# Antibody substitutions against a Streptomyces ANTAR domain-containing protein

The target is an ANTAR domain-containing protein from Streptomyces: MRAGEVAWGDDLLDPAVVELRAEIARLRRGLSDRAVIDQALGMMMALVPCPHEQAGDLLMDVARRCGLSRREVAVALVATSEGSPFPEHLDHALRGALRRLHKAEGKS

The starting antibody Fv, numbered sequentially along each chain, is: VH: QVQLQQSGAELVRPGTSVKISCKASGYTFMFQLIGWVKQRPGHGLEWIGDILLFSGSTNYNEKFKGKATLTADTSSSTAYMQLSSLTSEDSAVYFCATGHLFTDYWGQGTTLTVSS VL: DIQMTQSSSSFSVSLGDRTTITCKASEDVKGSVAWFQQKPGNAPRLLISGAKNLQTGVPSRFSGSGSGKDYTLSITSLQTEDVATYYCQQTQSPNDTFGGGTKLEIK

A model of the two together, with the target as the first chain:
């Protein structure tokens, strides 16, 4: 029995409760990651502008070019709405991604 | 409807500078490139460079580094090109256009005449 | 940088005929070619992107083809409004380059 356990007593030592808490933490992290990615996609959809699928392509293109996850790029994009500067290497990649996107838009 | 409106024709002396404007209206392209193109008779179209309105970041044709300086005012959706140390070789029509491929939106052109 | 060469600077072609305008790249541009039409006193107009993709509002008598280094703009059933200069542009490299232009005249 572990000292320092809270009001729930032995349920914090229960293997099933420990596993449930780990699962809750994983799910919360996944929701947070998806939220910031959705915010970045919304920014691109409004400010390029472009459809949702093209916004996804832009985000992936920047991420791949920089060797970053989509989440990391999304965090940097969303931070600009709060006044943070956009990192130069991401800006360079975004310029390239925008050029490639416009080539694809010529297909109609 | 998106329109790019450029500033008017300029007649200037060699050795001076000029600043040409390109105002976007009808829609804001914060995540778009504004490109600049030079056209002289007998020389066709030359890409000068572009600017991303969102960040003000620029990319230049190496031929125009030191000649052209691209800036933007994001609050007014206006891009600027300054041409310095003007010579007769700079006499041309200058266009702005949205995006790298100059897709749907071109300015009307600005005629620059450099004469002594 | 990639150079784009349009070998003919001008043609005269009869109304209603077919014509082709060619453009050769100094290296493989992998279909990243655009075609523009420019009439005197006007800005260029995008006709074709990605070598083959006709832009909205461009008449179907215009078409593009090619691969590698060799690209062609074709105009069938030429009309009087097609009198213009035509430019190709490569977009494979970050620094765009244009061909020298081909002026099309009718007669």
């Amino acid at each position: 029995m572990r000292a320092g356990e809270v009001a729930w007593g032995d349920d914090l030592l229960d293997p099933a409760v420990v596993e449930l808490r780990a699962e809750i933490a994983r799910l919360r992290r996944g929701l947070s990651d998806r939220a910031v990615i959705d915010q970045a996609l919304g920014m691109m959809m409004a400010l390029v502008p472009c459809p949702h699928e093209q916004a996804g392509d832009l985000l992936m293109d920047v991420a791949r070019r920089c060797g970053l996850s989509r989440r990391e790029v999304a965090v940097a994009l969303v931070a600009t709405s709060e006044g943070s500067p956009f990192p130069e290497h991401l800006d360079h990649a975004l310029r390239g991604a925008l050029r490639r996107l416009h080539k694809a838009e010529g297909k109609s | 409807q998106v329109q790019l409106q450029q500033s008017g024709a300029e007649l200037v002396r060699p050795g001076t500078s000029v600043k040409i404007s390109c105002k976007a209206s009808g829609y804001t392209f914060m995540f778009q490139l504004i490109g600049w193109v030079k056209q002289r008779p007998g020389h066709g179209l030359e890409w000068i460079g572009d600017i991303l309105l969102f960040s003000g970041s620029t990319n230049y044709n190496e031929k125009f580094k030191g000649k052209a300086t691209l800036t933007a005012d994001t609050s007014s959706s206006t891009a600027y090109m300054q041409l310095s140390s003007l010579t007769s070789e700079d006499s041309a029509v200058y266009f702005c256009a949205t995006g790298h491929l100059f897709t749907d939106y071109w300015g009307q052109g600005t005629t620059l005449t450099v004469s002594s | 940088d990639i150079q784009m060469t349009q070998s003919s600077s001008s043609f005269s072609v009869s109304l209603g005929d077919r014509t082709t305008i060619t453009c050769k790249a100094s290296e493989d541009v992998k279909g990243s070619v655009a075609w523009f039409q420019q009439k005197p006193g006007n800005a260029p107009r995008l006709l074709i992107s990605g070598a083959k993709n006709l832009q909205t509002g461009v008449p179907s008598r215009f078409s593009g083809s090619g691969s590698g280094k060799d690209y062609t703009l074709s105009i069938t059933s030429l009309q009087t409004e097609d009198v213009a200069t035509y430019y190709c542009q490569q977009t494979q490299s970050p620094n765009d380059t244009f061909g020298g232009g081909t002026k099309l005249e009718i007669k």

Structures and effects on binding are all computed, so treat them as plausible estimates rather than measurements.

## The Arg95 to Lys103 stretch of the target

Predicted affinity for heavy S57P with light T91Y is severely compromised. In the starting design, heavy Ser57 in CDR-H2 hydrogen-bonds to target Asp91 and Arg95, while light Thr91 in CDR-L3 only grazes target Lys103. Proline removes the hydroxyl and constrains the backbone, and tyrosine adds bulk. The candidate has no reliable pose, and either substitution could be responsible.

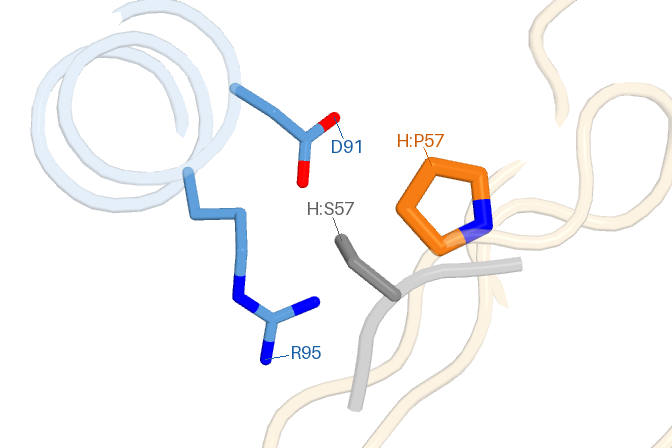
Heavy S57P near target Asp91 and Arg95, with the variant laid onto the earlier pose (old side chain gray, new one orange, target residues blue). Only one of the repeated predictions is pictured each time, with dashes for its possible hydrogen bonds; only those that persist from model to model count as bonds in the text.

For the light P94D variant, the predicted strength of binding grows, and it becomes the running best. Both proline and aspartate at this CDR-L3 position only brush target Arg99, so the contacts do not explain the gain. A negative charge may simply suit this arginine-rich surface.

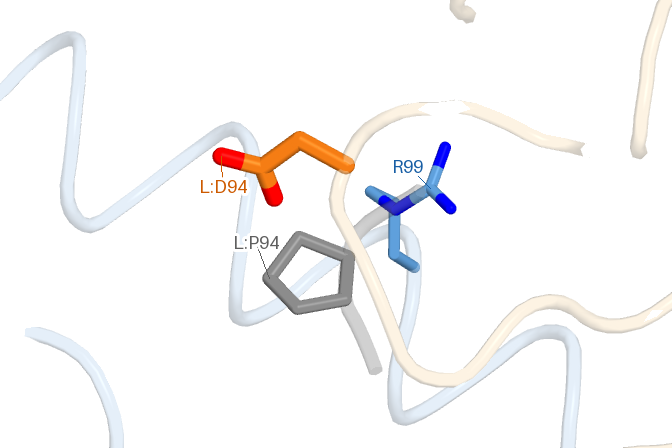
Light P94D beside target Arg99.

Taken as a pair, heavy L33Y/T103R appears in the prediction to disfavor binding strongly. Heavy Leu33 in CDR-H1 lies against target Arg95 and Arg99, whereas heavy Thr103 in CDR-H3 has no stable contact. Tyrosine could crowd the arginines and an added positive charge could repel them, but no dependable pose emerges to test either idea.

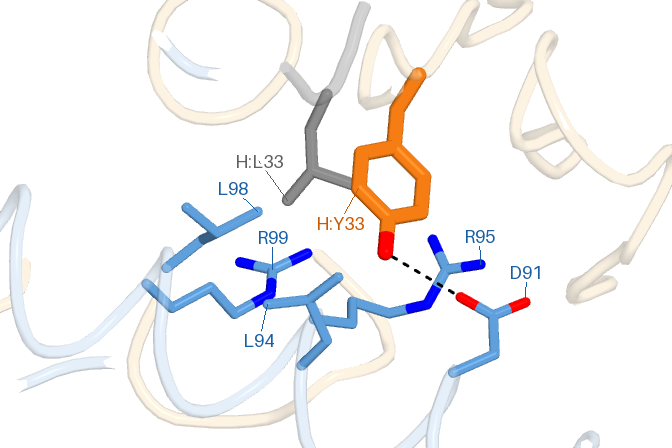
Heavy L33Y with target Asp91, Leu94, Arg95, Leu98 and Arg99.

Predicted affinity following heavy M30L with light T91F increases over the running best, and both substitutions are carried forward. Heavy Met30 in CDR-H1 hardly reaches target Leu47, but leucine rests against it and adds a hydrogen bond between the backbones. Light Phe91 trades threonine's glancing contact with target Arg99 for packing on target Lys103, whose long aliphatic stem can support a ring.

Elsewhere, heavy His100 gains a hydrogen bond to the backbone of target Pro49 and heavy Phe102 reaches target Gly106, while heavy Asp50 loses its salt bridge to target Arg99. Closer packing probably helps, though the credit cannot be divided between the substitutions.

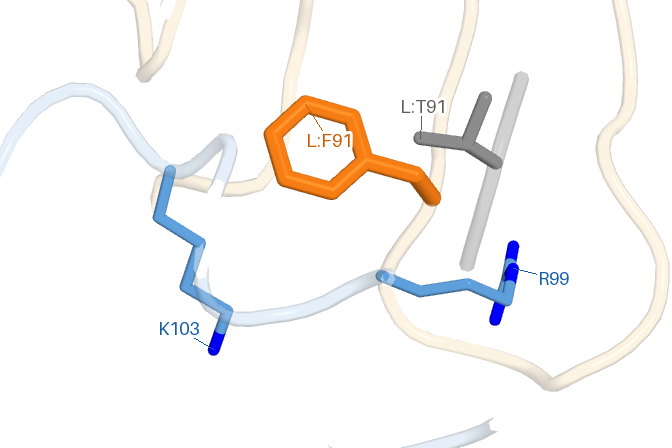
Light T91F with target Arg99 and Lys103.

## The loop at target Pro49

Modelled affinity for heavy H100S is compromised. Heavy His100 in CDR-H3 both leans on target Pro49 and hydrogen-bonds to its backbone. Serine does neither and makes only a faint contact with target His102. It is presumably too short to stand in for a ring that offers both a packing surface and a hydrogen bond donor.

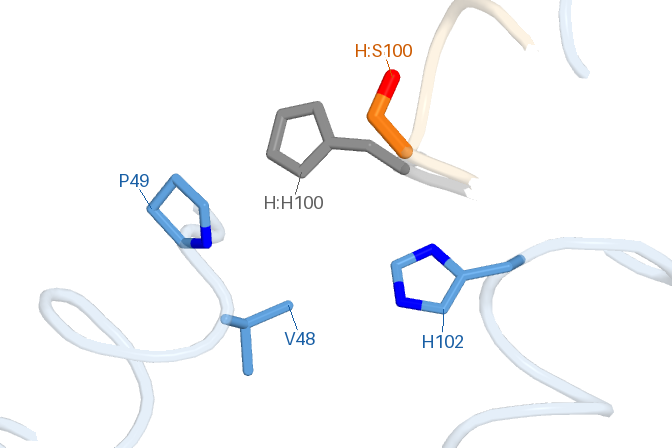
Heavy H100S with target Val48, Pro49 and His102.

For the heavy F29S/H100V variant, the expected strength of binding shrinks sharply. Heavy Phe29 in CDR-H1 and heavy His100 both rest on target Pro49. Serine gives up the first ring, and valine gives up the second along with its hydrogen bond. No trustworthy pose is found. Stripping two supports from one loop is a plausible cause, although their shares are unknown.

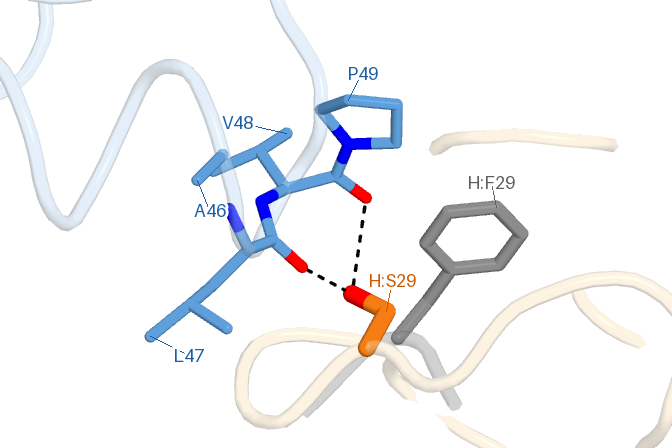
Heavy F29S with target Ala46, Leu47, Val48 and Pro49.

## The surfaces under CDR-H2 and CDR-L3

Taken together, heavy F54W and light F91S are predicted to disfavor binding strongly. Heavy Phe54 in CDR-H2 sits against target Thr80 and Phe86, and the larger tryptophan also reaches target Leu77 and Leu94. Light Ser91, however, gives up the packing on target Lys103 and only skims target Arg99 and His102. The hydrogen bond from heavy His100 to target Pro49 disappears too. Extra contacts at one site evidently need not improve the whole interface.

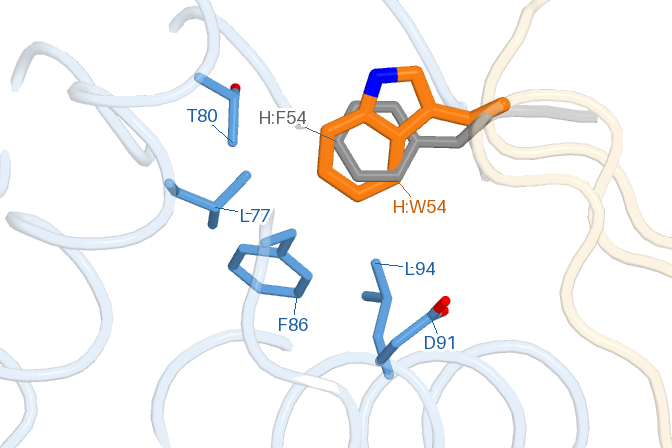
Heavy F54W with target Leu77, Thr80, Phe86, Asp91 and Leu94.

Computed affinity following heavy L52T decreases steeply from the running best. Heavy Leu52 in CDR-H2 lies along target Arg95, and with threonine there the complex cannot be placed with confidence. A shorter, more polar side chain probably fails to cover the arginine's nonpolar stem. This single substitution shows how much a modest-looking contact can matter.

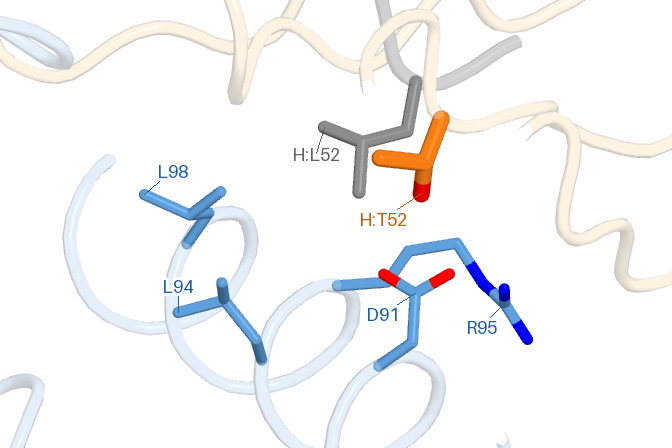
Heavy L52T with target Asp91, Leu94, Arg95 and Leu98.

Predicted affinity for heavy F54W with light S93Q is compromised. Tryptophan again adds target Leu77 and Leu94 to the contacts of phenylalanine. Light Gln93 in CDR-L3 keeps serine's hydrogen bond to target Arg99, which is made through the antibody backbone. Heavy Ser57 loses its backbone hydrogen bond to target Arg95, perhaps because the larger ring nudges CDR-H2.

Tryptophan is never tested alone, but neither candidate carrying it improves. The milder loss here suggests that light F91S costs more than light S93Q.

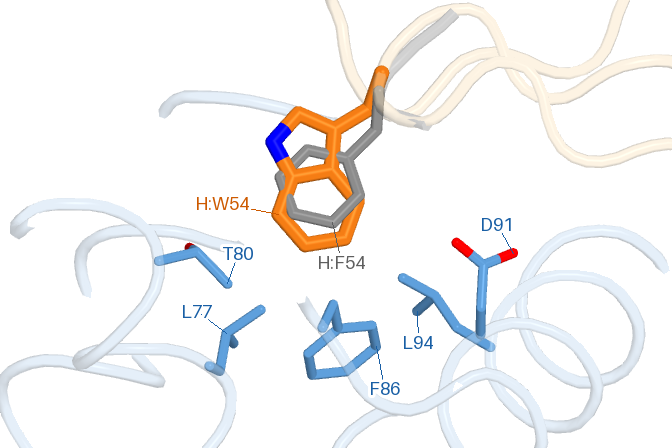
Heavy F54W among target Leu77, Thr80, Phe86, Asp91 and Leu94.

For the light D96W variant, the modelled strength of binding shrinks greatly. Light Asp96 in CDR-L3 forms a salt bridge with target Arg99, which tryptophan scarcely touches. The pose shifts, separating heavy Leu33 from target Arg95 and breaking the hydrogen bond between heavy His100 and target Pro49. A few new packing contacts do not compensate, which suggests that the charge pair helps hold the antibody in register.

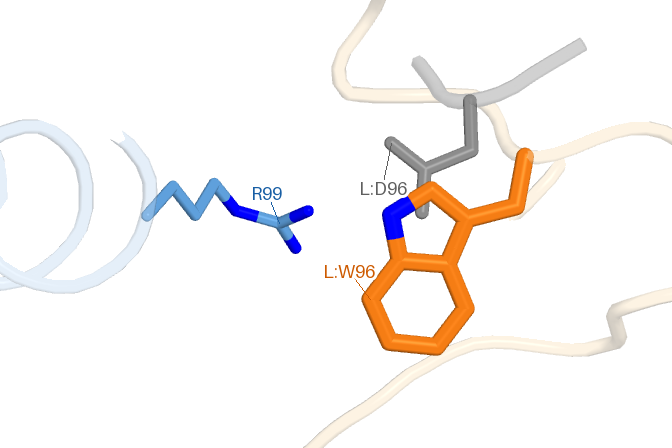
Light D96W beside target Arg99.

## CDR-H3 at target His102

Taken on its own, heavy F102G appears to favor binding in the prediction, and this candidate becomes the running best. Heavy Phe102 rests on target His102 and Gly106. Glycine gives up that packing and instead makes a backbone-to-backbone hydrogen bond with target His102.

Heavy Phe31 in CDR-H1 also gains a contact with target Leu58 and a backbone hydrogen bond to target His102, and heavy Phe54 reaches target Leu47, while heavy Gln32 loses its hydrogen bond to target Val48. Removing the ring probably lets the heavy chain settle closer.

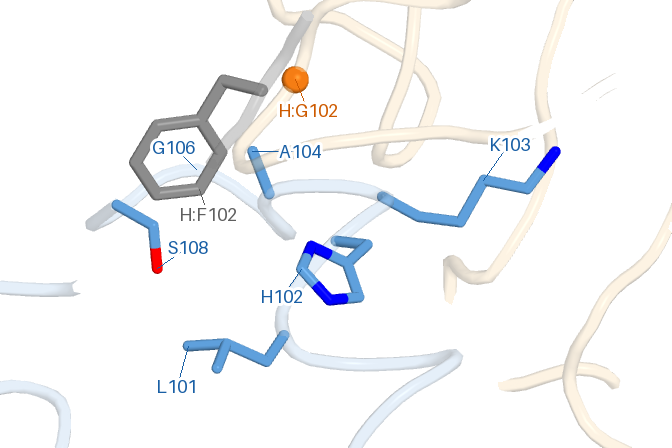
Heavy F102G with target Leu101, His102, Lys103, Ala104, Gly106 and Ser108.

Predicted affinity following heavy L101V decreases relative to the new running best. Heavy Leu101 contacts target Cys50 and Leu101, and its backbone hydrogen-bonds to target His102. Valine keeps only the contact with target Leu101, and the recent gains at heavy Phe31 and Phe54 vanish. The light chain picks up contacts, including a salt bridge from light Asp94 to target Arg99, but leucine's longer reach seems to matter more.

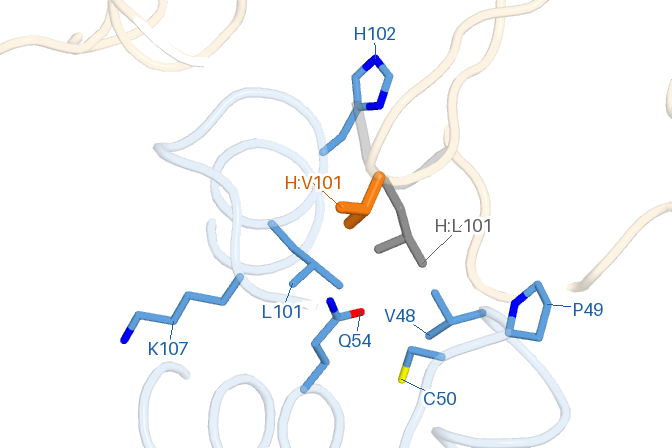
Heavy L101V with target Val48, Pro49, Cys50, Gln54, Leu101, His102 and Lys107.

Expected affinity for heavy G102D is compromised. Aspartate loses glycine's backbone hydrogen bond and only grazes target His102. Heavy Gln32 recovers its bond to target Val48, but heavy Phe31 and Phe54 lose what they gained with glycine. Since phenylalanine also fares worse than glycine, the position probably needs room or backbone freedom more than a particular side-chain chemistry.

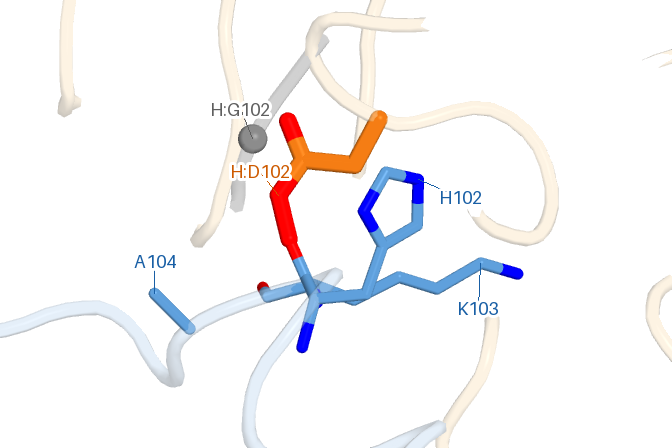
Heavy G102D with target His102, Lys103 and Ala104.

For the variant with heavy G102N and light F91Q, the predicted strength of binding shrinks. Heavy Asn102 loses the bond to target His102 and lies loosely near target Glu105, Gly106 and Lys107. Light Gln91 exchanges packing on target Lys103 for a backbone hydrogen bond to target Arg99, and heavy Phe31 lets go of target Leu58 and Leu94. This fits a preference for glycine at the first site and phenylalanine at the second, without isolating either.

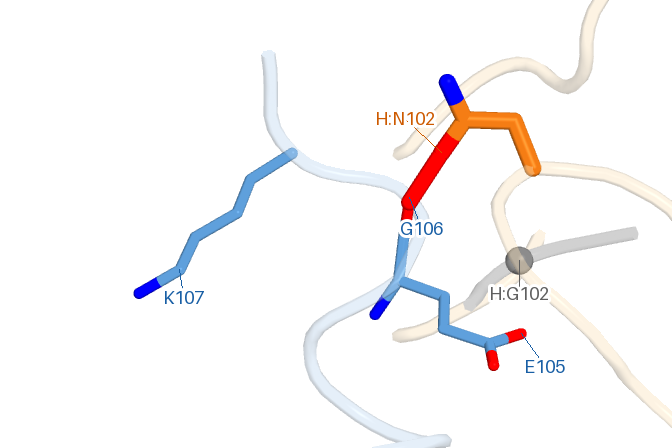
Heavy G102N near target Glu105, Gly106 and Lys107, with the old binder laid onto the new pose.

## Polar contacts along the target helix

Taken on its own, heavy S57H appears binding-neutral in the prediction and is not kept. Serine's hydrogen bonds to target Asp91 and Arg95 give way to packing against target Glu88, Asp91, His92 and Arg95, plus a hydrogen bond to target His92. Heavy Asn59 gains contact with target Arg95 as heavy Leu52 loses it. The gains and losses seem to cancel.

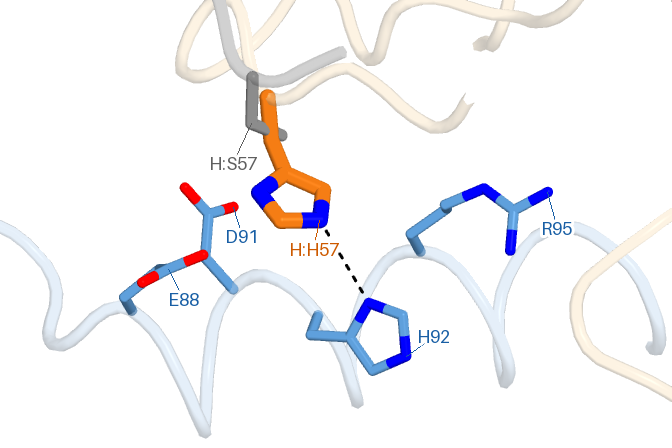
Heavy S57H with target Glu88, Asp91, His92 and Arg95.

Computed affinity following heavy G99S is roughly maintained, so the running best stands. Both residues at this CDR-H3 position hydrogen-bond to target His102 through their backbone, and serine adds some packing against it. A small side chain apparently fits without offering a clear benefit.

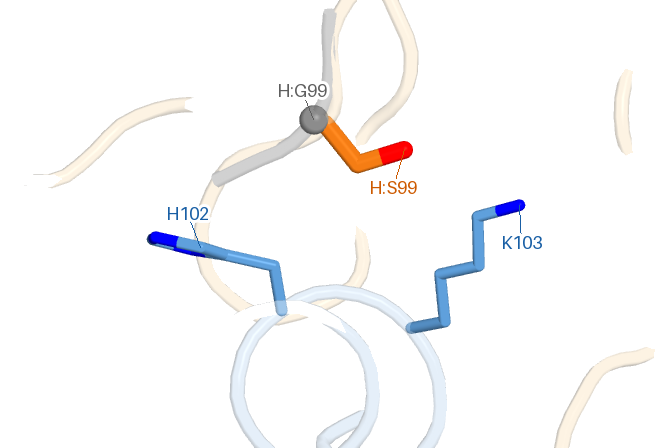
Heavy G99S with target His102 and Lys103.

## What the target wants from a binder

The overall best design carries heavy M30L/F102G and light T91F/P94D. It has a confidently modelled interface and is predicted to bind far better than the starting design.

Its sequence is: VH: QVQLQQSGAELVRPGTSVKISCKASGYTFLFQLIGWVKQRPGHGLEWIGDILLFSGSTNYNEKFKGKATLTADTSSSTAYMQLSSLTSEDSAVYFCATGHLGTDYWGQGTTLTVSS VL: DIQMTQSSSSFSVSLGDRTTITCKASEDVKGSVAWFQQKPGNAPRLLISGAKNLQTGVPSRFSGSGSGKDYTLSITSLQTEDVATYYCQQFQSDNDTFGGGTKLEIK

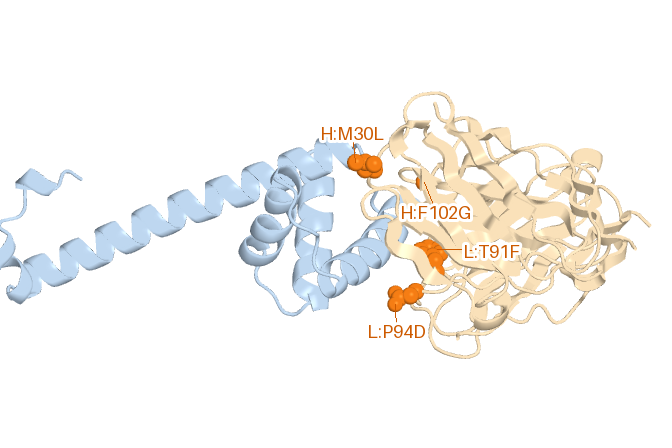
The whole final complex, with the target pale blue, the binder pale orange and the side chains that differ from the start as orange spheres.

The predictions favor a hydrophobic core built on the heavy chain. Heavy Phe31, which is never varied, lies among target Met44, Leu47, Val48, Leu58, Leu77, Leu94 and Leu98, with heavy Leu30 and Phe54 alongside. Heavy Phe29 and His100 set rings against target Pro49, the histidine also supplying a hydrogen bond. Leucine is preferred over the shorter residues tried at heavy 52, against target Arg95, and at heavy 101, against target Cys50 and Leu101.

They also favor acidic partners for the target's arginines. Heavy Asp50 pairs with target Arg95 and light Asp96 with target Arg99, and in the final model light Asp94 reaches target Arg65 and His92. Light Phe91 covers target Lys103. Around target His102, backbone hydrogen bonds dominate, and glycine is the best residue tried at heavy 102. Heavy 57 accepts serine or histidine, and heavy 99 glycine or serine.

The predictions argue against shortening heavy Leu52, His100 or Leu101, restoring a side chain at heavy 102, or trading light Asp96 for a bulky ring. Tryptophan at heavy 54, tested only in pairs, touches more of the target with no sign of a benefit.